Scientist: One acidic residue stands out on this target: an aspartate where a loop runs into a helix, within reach of both antibody chains. The target is a PadR family transcriptional regulator from Eubacteriales, and the binder is an antibody Fv. Both the interfaces and the binding effects we discuss are computed from models, not measured.

Target sequence: MANPKYGRHLPAFILLFLTKGSTYGSALLNRMKEEMPYNFSDGPAVYRALNELEKEEAVIAQWDTSAKGAAKKCYTITDKGMMMLTEFRKELDQLKKNMEYFLSEFDKIEDREENQ

Starting design, the first current lead: VH: DVQLQESGPSLVKPSQTLSLTCSVTGDSITSDFWSWIRKFPGNRLEYMGYVLEDGVTLYNPSLKSRISITRDTSKNQYYLDLNSVTTEDTATYYCANFGLDYWGQGTLVTVSA VL: DIVLTQSPATLSVTPGNSVSLSCRASQSVYLAFHWYQQKSHESPRLLIKYVNQLQSGIPSRFSGSGSGTDFTLSINSVETEDFGMYFCQQTNGLAYTFGGGTKLEIK

Structure prediction before any mutation:
Amino acid sequence: MANPKYGRHLPAFILLFLTKGSTYGSALLNRMKEEMPYNFSDGPAVYRALNELEKEEAVIAQWDTSAKGAAKKCYTITDKGMMMLTEFRKELDQLKKNMEYFLSEFDKIEDREENQ
Amino acid sequence: DVQLQESGPSLVKPSQTLSLTCSVTGDSITSDFWSWIRKFPGNRLEYMGYVLEDGVTLYNPSLKSRISITRDTSKNQYYLDLNSVTTEDTATYYCANFGLDYWGQGTLVTVSA
Amino acid sequence: DIVLTQSPATLSVTPGNSVSLSCRASQSVYLAFHWYQQKSHESPRLLIKYVNQLQSGIPSRFSGSGSGTDFTLSINSVETEDFGMYFCQQTNGLAYTFGGGTKLEIK
């Protein structure tokens, strides 16, 4: 079975996790792997989504060069990012309703088979 | 020109509900998200919470059991209800947009017997 | 909650001199850090967002800097209109908090 296409909703999850606090990309990826019921995380896809969100000004980034040696790119959600997140919430609510419809209609197939 | 104006009682008795209205003019309330902030005697500011376009809210955890922020798009207004007030809720209350770049003038609410 | 400690509590300055106001966070707030001004009998006014982004209509004598836990608001050549209260704010995470304020007053 092909891997699910991740990209349409990945920006929504990235913004959601950033509302809990700013962080760098690898920490975000690890947190998504730990917390989501189904892990669709893909490192390159997450970094591509972060770049797109930065271009749209939904996040801002800063290289963290504090006392440690290696610099890390840290991301902070903006006011625009919060507004975009609320639009994603509306889209996901509508998608959820369609998925519930699909599952309900599928169960009716099983009911018909049982009654035959 | 977006303008915000707080209205409501200036005196509330302990244990009652403090209810305030913010009237927004110059833009539709649906074009932004809206906040309540208060300033206590002694100049301490507290962010109380906000309401999103869909009526989804985020509240300061210290107020979560007592606060309600709602809106009425037909009146272009949003509201603060703070339940079970005490004298410690005496403050100047401000409405503001989500980005905090537009503020009302503030209204002093005193909680006393 | 992330505590923001502003220092000094009061800063006296002669107009024309430059000043720096300090705000320290109890843990890193990254770029989710902002500055406000409140003059006597006025509502707060947003000066700077995200550490160093000067807001539209704010004079260029204001600037912000800092990172992690230590942040500074600088005012070059203070003018008489600048006297009042200054507050820092952080928005990193679910609980937004303000600093206790610094009063800028004439020396």

Numbering simply runs along each chain as shown. What holds the starting complex together?

Colleague: The aspartate is target D79. Light-chain K49 forms a salt bridge with it, light-chain Y50 hydrogen-bonds to its backbone, and heavy-chain F98 packs against it and target M82. Around that center, heavy-chain F33 and L52 cover the greasy helix face at target M82, M83 and T86. Light-chain Y30 and L31 lie along the strands, on target C74, T76, I60, A61 and Q62.

Scientist: Start with the heavy-chain variant D32→G + F98→P, in CDR-H1 and CDR-H3. What happens?

Colleague: Predicted binding is essentially unchanged, so the current lead stays. D32 only grazes target M83, and G32 does much the same, also nearing T86. F98 rests on target D79 and M82, whereas P98 moves to M83. Heavy-chain F33 loses its packing on M83 and T86, but the T30 backbone gains a hydrogen bond to target K90, and light-chain Y50 gains one to D79. Perhaps these gains and losses offset each other.

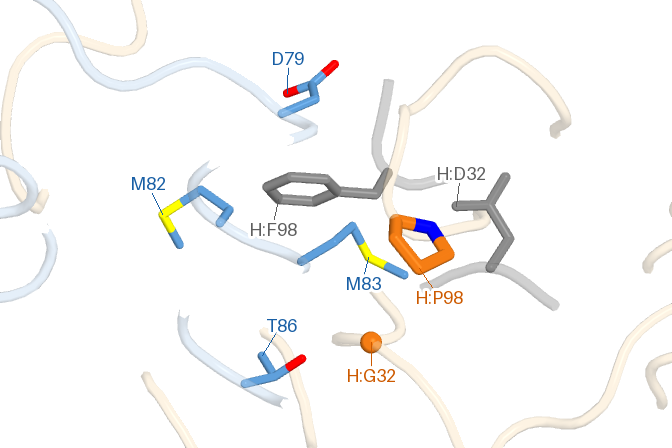
Close-up of heavy-chain D32→G + F98→P with target D79, M82, M83 and T86; old side chains are gray, new ones orange and the target's residues blue. Each close-up shows one of several predicted models, with close polar atoms joined by dashes; the text goes by what most predictions agree on, which may be fewer bonds.

Scientist: Next, heavy-chain F98→V + light-chain A32→Q, the second mutation being in CDR-L1.

Colleague: This variant is predicted to bind far worse, and the lead stays. F98 packs on target D79 and M82, while A32 sits loosely near T76. The model finds no reliable placement for the variant, so there are no new contacts to read. Valine is smaller than phenylalanine and lacks its ring, which may weaken the packing, but glutamine's added bulk could matter too. The pair can't be separated.

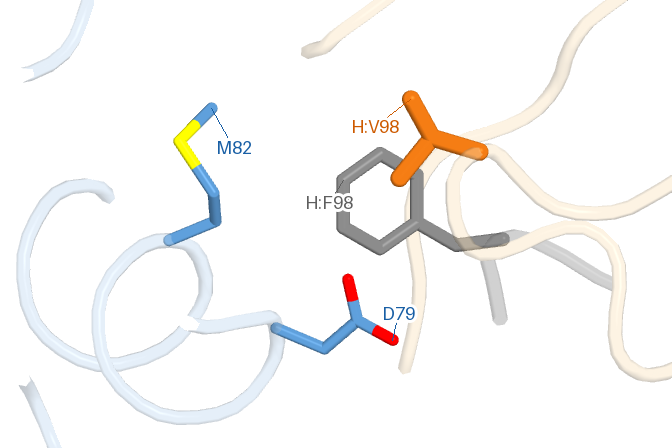
Close-up of heavy-chain F98→V with target D79 and M82.

Scientist: And heavy-chain D32→E + light-chain A32→G?

Colleague: Predicted affinity is far lower, so neither mutation is carried forward. Before the change, heavy-chain D32 touches target M83 lightly and light-chain A32 does the same at T76. Afterwards the model again settles on no dependable pose. One mutation only lengthens an acid and the other removes a methyl group, so the contacts don't explain so large a drop.

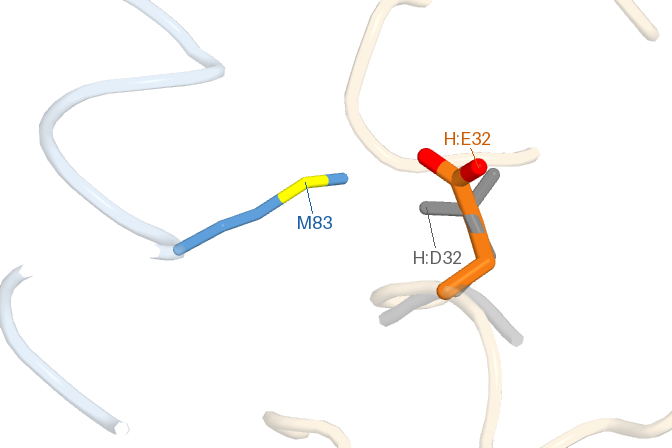
Close-up of heavy-chain D32→E with target M83.

Scientist: Heavy-chain Y50→D, in CDR-H2, comes alone.

Colleague: It is predicted to destabilize the complex, and the lead is kept. Y50 lies loosely beside target M82; D50 has no steady contact with the target. The whole pose shifts: heavy-chain D54 loses its salt bridge with target R89, and light-chain L31 loses its packing on A61. Heavy-chain E53 also moves away from the like charge of target E87, which doesn't make up for the rest. A plausible reason is that a small charged group suits the neighborhood of a methionine less well than an aromatic ring.

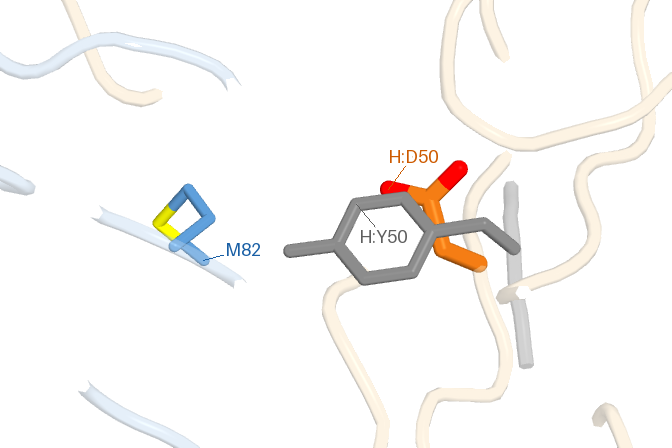
Close-up of heavy-chain Y50→D with target M82.

Scientist: Now a light-chain pair, A32→G + L94→N, in CDR-L1 and CDR-L3.

Colleague: Predicted binding is greatly reduced, and the lead doesn't change. A32 is lightly placed by target T76, and L94 by T19. No trustworthy pose emerges for the variant. Asparagine is more polar than leucine, which may hurt, but such slight starting contacts don't account for the size of the loss, and the two mutations remain tangled.

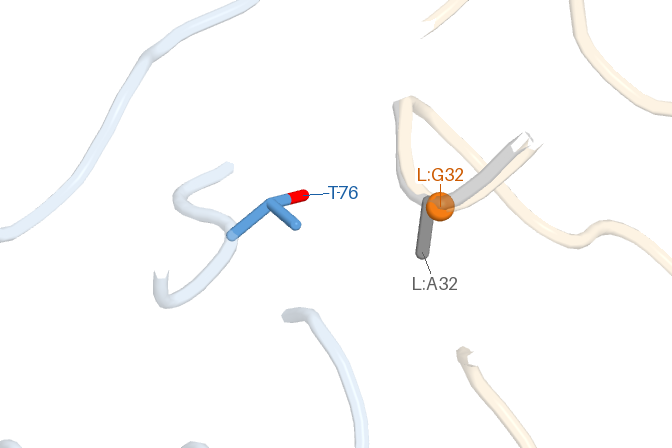
Close-up of light-chain A32→G with target T76.

Scientist: What about light-chain L31→I + K49→N, where K49 is a framework residue next to CDR-L2?

Colleague: This one is predicted to bind far worse, so the lead stands. L31 packs across target I60, A61, Q62 and T76, and K49 holds the salt bridge with D79. The variant has no confidently modeled interface. Asparagine carries no charge, so it can't replace that salt bridge, which is a likely contributor. Still, L31→I changes at the same time, and its share is unknown.

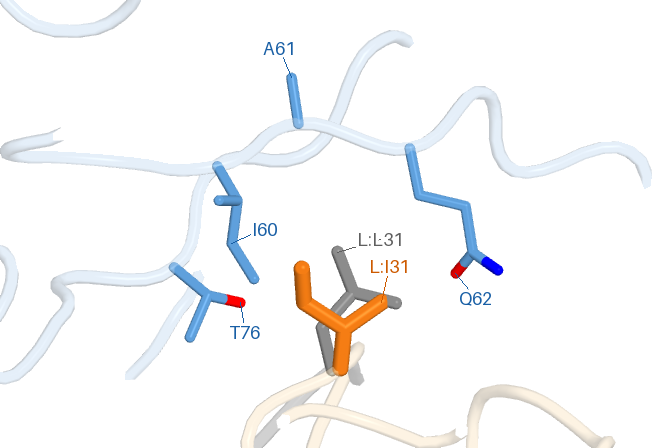
Close-up of light-chain L31→I, laid onto the earlier design's pose, with target I60, A61, Q62 and T76.

Scientist: Then light-chain Y30→G + Y50→G, in CDR-L1 and CDR-L2.

Colleague: Predicted affinity falls a long way, and the lead remains. Y30 packs on target S22 and C74; Y50 packs on I60 and T78 and hydrogen-bonds to the backbone of D79. Glycine has no side chain to do any of this, and the model no longer places the binder with confidence. Losing two aromatic side chains probably matters, though this variant can't say which matters more.

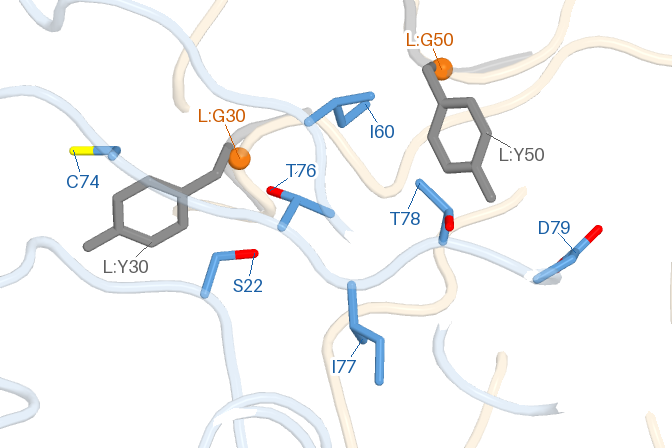
Close-up of light-chain Y30→G + Y50→G, laid onto the earlier design's pose, with target S22, I60, C74, T76, I77, T78 and D79.

Scientist: Try heavy-chain L52→T + light-chain A32→T, in CDR-H2 and CDR-L1.

Colleague: It is predicted to destabilize the complex severely, and nothing is carried forward. L52 packs on target T86, and A32 sits lightly near T76. The variant's pose is too uncertain to give contacts. Threonine is smaller and more polar than leucine, so weaker packing at T86 is one possible cause. The added bulk at light-chain position 32 is another.

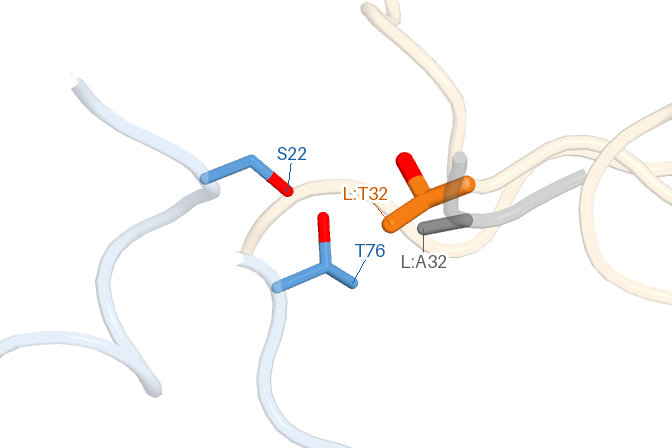
Close-up of light-chain A32→T with target S22 and T76.

Scientist: Light-chain Y50→V is a single mutation. How does it do?

Colleague: The variant is predicted to bind far worse, and the lead is unchanged. Y50 brings packing on target I60 and T78 plus the hydrogen bond to the D79 backbone. V50 yields no reliable pose. Valine is smaller, and its side chain can't hydrogen-bond, so it probably can't do both jobs. Here the loss belongs to one position.

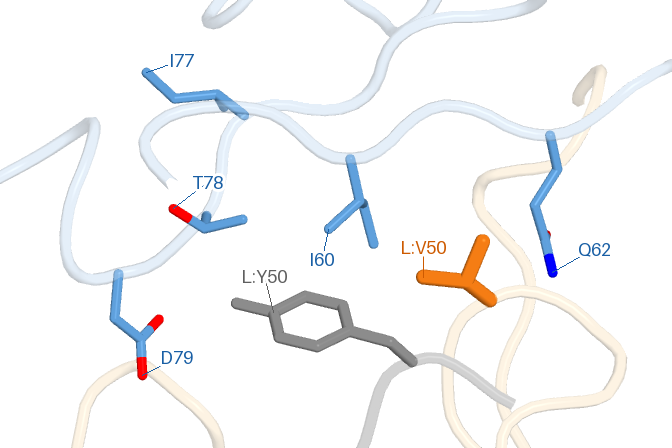
Close-up of light-chain Y50→V with target I60, Q62, I77, T78 and D79.

Scientist: Light-chain L31→K puts a charge where a greasy residue was.

Colleague: Predicted binding stays about level, so the lead is retained. L31 packs on target I60, A61, Q62 and T76; K31 keeps all of these but A61. Lysine's long hydrocarbon stretch can probably stand in for much of leucine's packing.

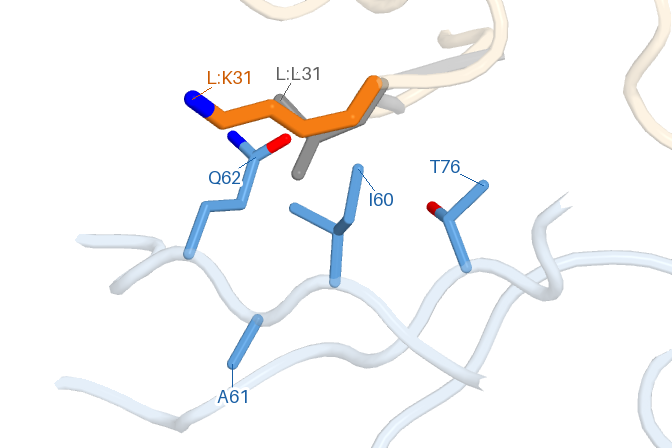
Close-up of light-chain L31→K with target I60, A61, Q62 and T76.

Scientist: Next is heavy-chain D54→K + light-chain N52→S, both in second CDR loops.

Colleague: Predicted binding is improved, and both mutations enter the current lead. The contacts don't readily say why. D54 has a salt bridge with target R89, while K54, now of like charge, only hovers near it. Light-chain position 52 has no steady target contact before or after. Elsewhere, light-chain Y50 gains a hydrogen bond to D79, which may help. The credit can't be divided between the two.

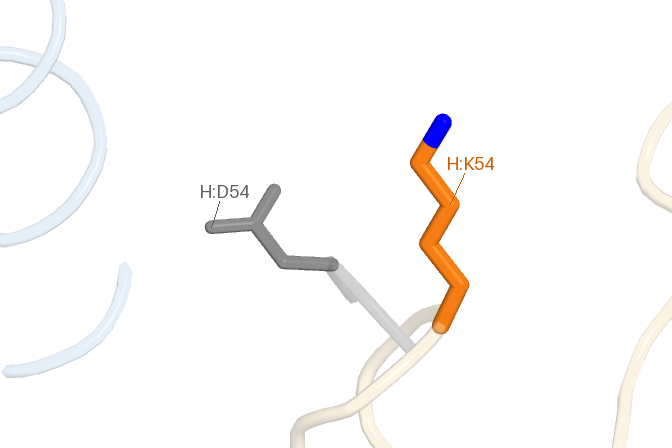
Close-up of heavy-chain D54→K, with the old binder laid onto the new pose and no target residue close enough to be drawn.

Scientist: On that new lead, what does light-chain L94→M do?

Colleague: It leaves predicted affinity about where it was, so L94 stays. L94 packs on target K20, and M94 rests more lightly near T19 and K20. Both side chains are greasy and similar in size, which may be why little changes.

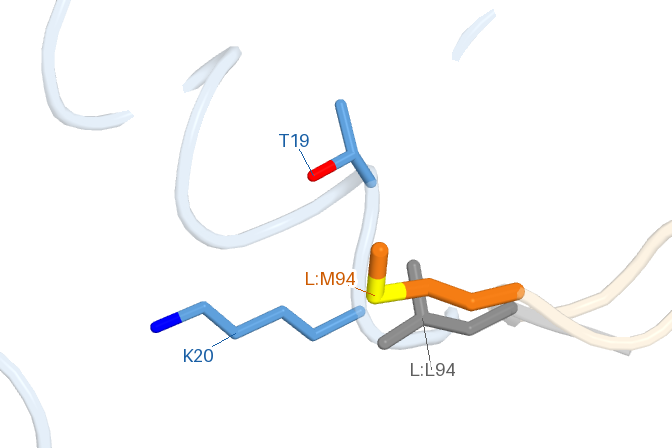
Close-up of light-chain L94→M with target T19 and K20.

Scientist: And heavy-chain L52→I + light-chain Y30→F?

Colleague: The variant is predicted to bind about as well as the lead, which is kept. I52 still packs on target T86, and F30 still packs on S22 and C74. Heavy-chain D32 gains packing on M83, while light-chain Y50 loses its hydrogen bond to the D79 side chain. Similar size and greasiness at 52, and a retained ring at 30, probably preserve the fit.

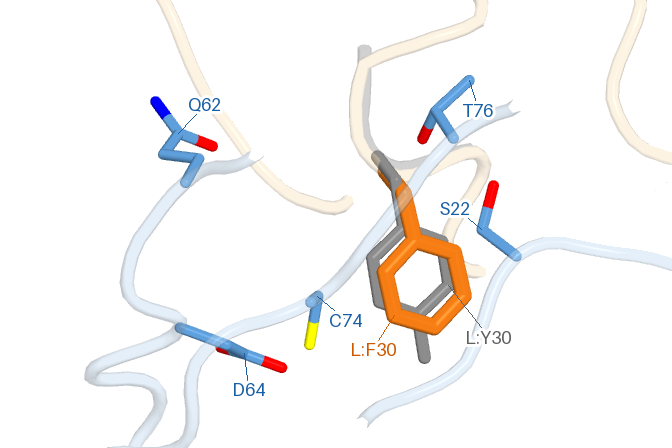
Close-up of light-chain Y30→F with target S22, Q62, D64, C74 and T76.

Scientist: Light-chain Y30→T, then, alone.

Colleague: Predicted binding is heavily reduced, and Y30 stays in the lead. T30 still touches target S22 and C74 and even gains hydrogen bonds to S22 and T76. Those apparently don't compensate for the missing ring: threonine is much smaller, so it likely fills the site poorly.

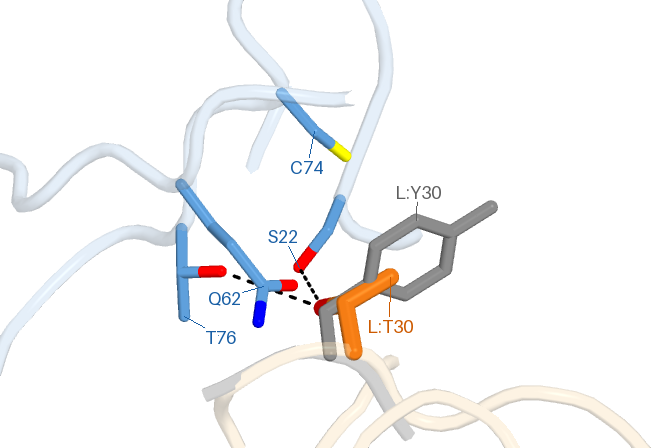
Close-up of light-chain Y30→T with target S22, Q62, C74 and T76.

Scientist: Light-chain L31→F offers a larger greasy side chain.

Colleague: It is predicted to bind worse, so L31 is kept. L31 covers target I60, A61, Q62 and T76, but F31 turns toward Q62, W63, D64 and C74. Light-chain Y50 loses both its hydrogen bonds to D79, side chain and backbone. New contacts appear: Y30 packs on target Y24, Y50 packs on T76, and the Y50 backbone hydrogen-bonds to Q62. The bulkier ring probably disturbs its surroundings more than it adds.

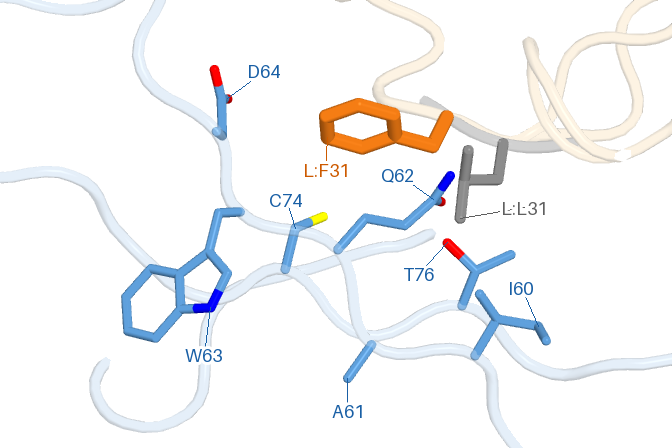
Close-up of light-chain L31→F with target I60, A61, Q62, W63, D64, C74 and T76.

Scientist: Heavy-chain Y50→W returns to CDR-H2.

Colleague: This variant is predicted to stabilize the complex, and W50 joins K54 and light-chain S52 in the current lead. The direct contacts don't explain it: Y50 lies loosely by target M82, and W50 has no steady contact at all. Tryptophan does keep an aromatic ring here, unlike the aspartate tried earlier.

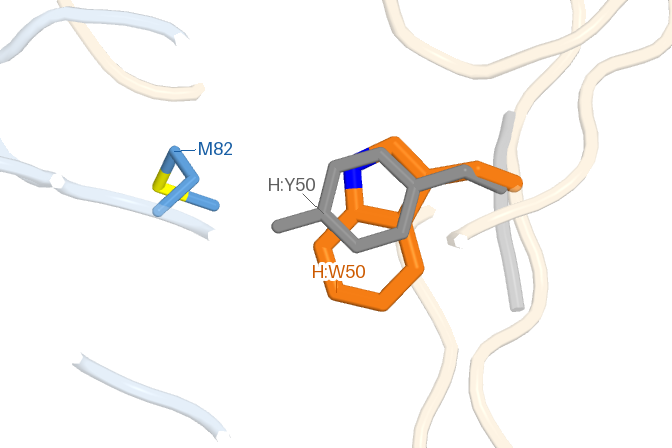
Close-up of heavy-chain Y50→W with target M82.

Scientist: Finally, light-chain G93→N, in CDR-L3.

Colleague: Predicted binding is reduced, and G93 stays. G93 skims target T19, K20 and G21; N93 skims only T19 and K20. Light-chain L94 gains packing on T19 and M82, but Y50 loses its hydrogen bond to the D79 side chain. A side chain where there was none may crowd this tight spot.

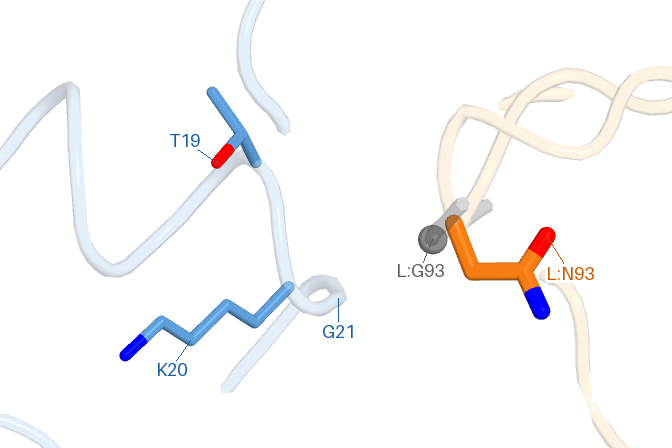
Close-up of light-chain G93→N with target T19, K20 and G21.

Scientist: So which design comes out on top?

Colleague: The lead with heavy-chain Y50→W + D54→K and light-chain N52→S, which is predicted to bind far better than the starting design.

Final design: VH: DVQLQESGPSLVKPSQTLSLTCSVTGDSITSDFWSWIRKFPGNRLEYMGWVLEKGVTLYNPSLKSRISITRDTSKNQYYLDLNSVTTEDTATYYCANFGLDYWGQGTLVTVSA VL: DIVLTQSPATLSVTPGNSVSLSCRASQSVYLAFHWYQQKSHESPRLLIKYVSQLQSGIPSRFSGSGSGTDFTLSINSVETEDFGMYFCQQTNGLAYTFGGGTKLEIK

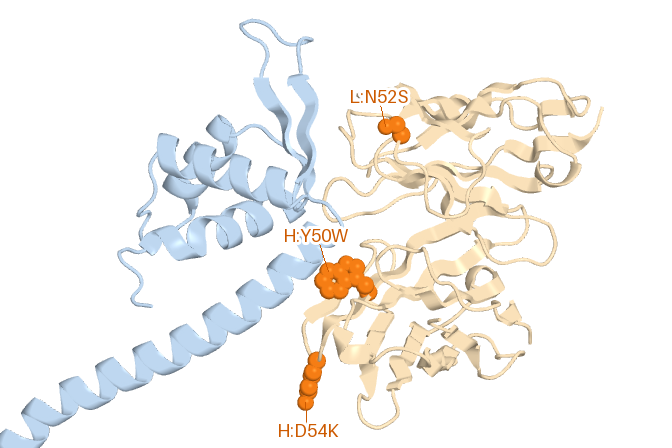
The whole final complex, target pale blue and binder pale orange, with the side chains that differ from the start as orange spheres.

Scientist: What does this target want from a binder?

Colleague: The predictions favor a light chain built around target D79. Position 50 wants tyrosine, for packing and hydrogen bonding together; valine alone fails badly in the models. Position 30 wants an aromatic ring: threonine is costly, while phenylalanine seems tolerated, though tested only in a pair. Position 31 accepts leucine or lysine but not the bulkier phenylalanine. Keeping a positive charge at 49 looks prudent, although its loss was never tested alone.

Scientist: And the heavy chain?

Colleague: It should present greasy side chains to target M82, M83 and T86. F33 does so but was never varied. At 52, leucine or isoleucine fits, and threonine appears only in a poor pair. At 98, the evidence is mixed: proline is tolerated in one pair, and valine belongs to a much worse one. Position 50 favors an aromatic residue, best as tryptophan, over aspartate. Lysine at 54 comes with a gain, but shares it with light-chain S52. In the final model, heavy-chain E53 forms a salt bridge with target R89, and light-chain N92 hydrogen-bonds to S22; neither was varied.

Scientist: What is best avoided?

Colleague: Shrinking the light-chain tyrosines, and adding a side chain at light-chain G93. Light-chain A32 is best left alone too, as a caution: every variant that changes it is predicted to do far worse, but always alongside another mutation.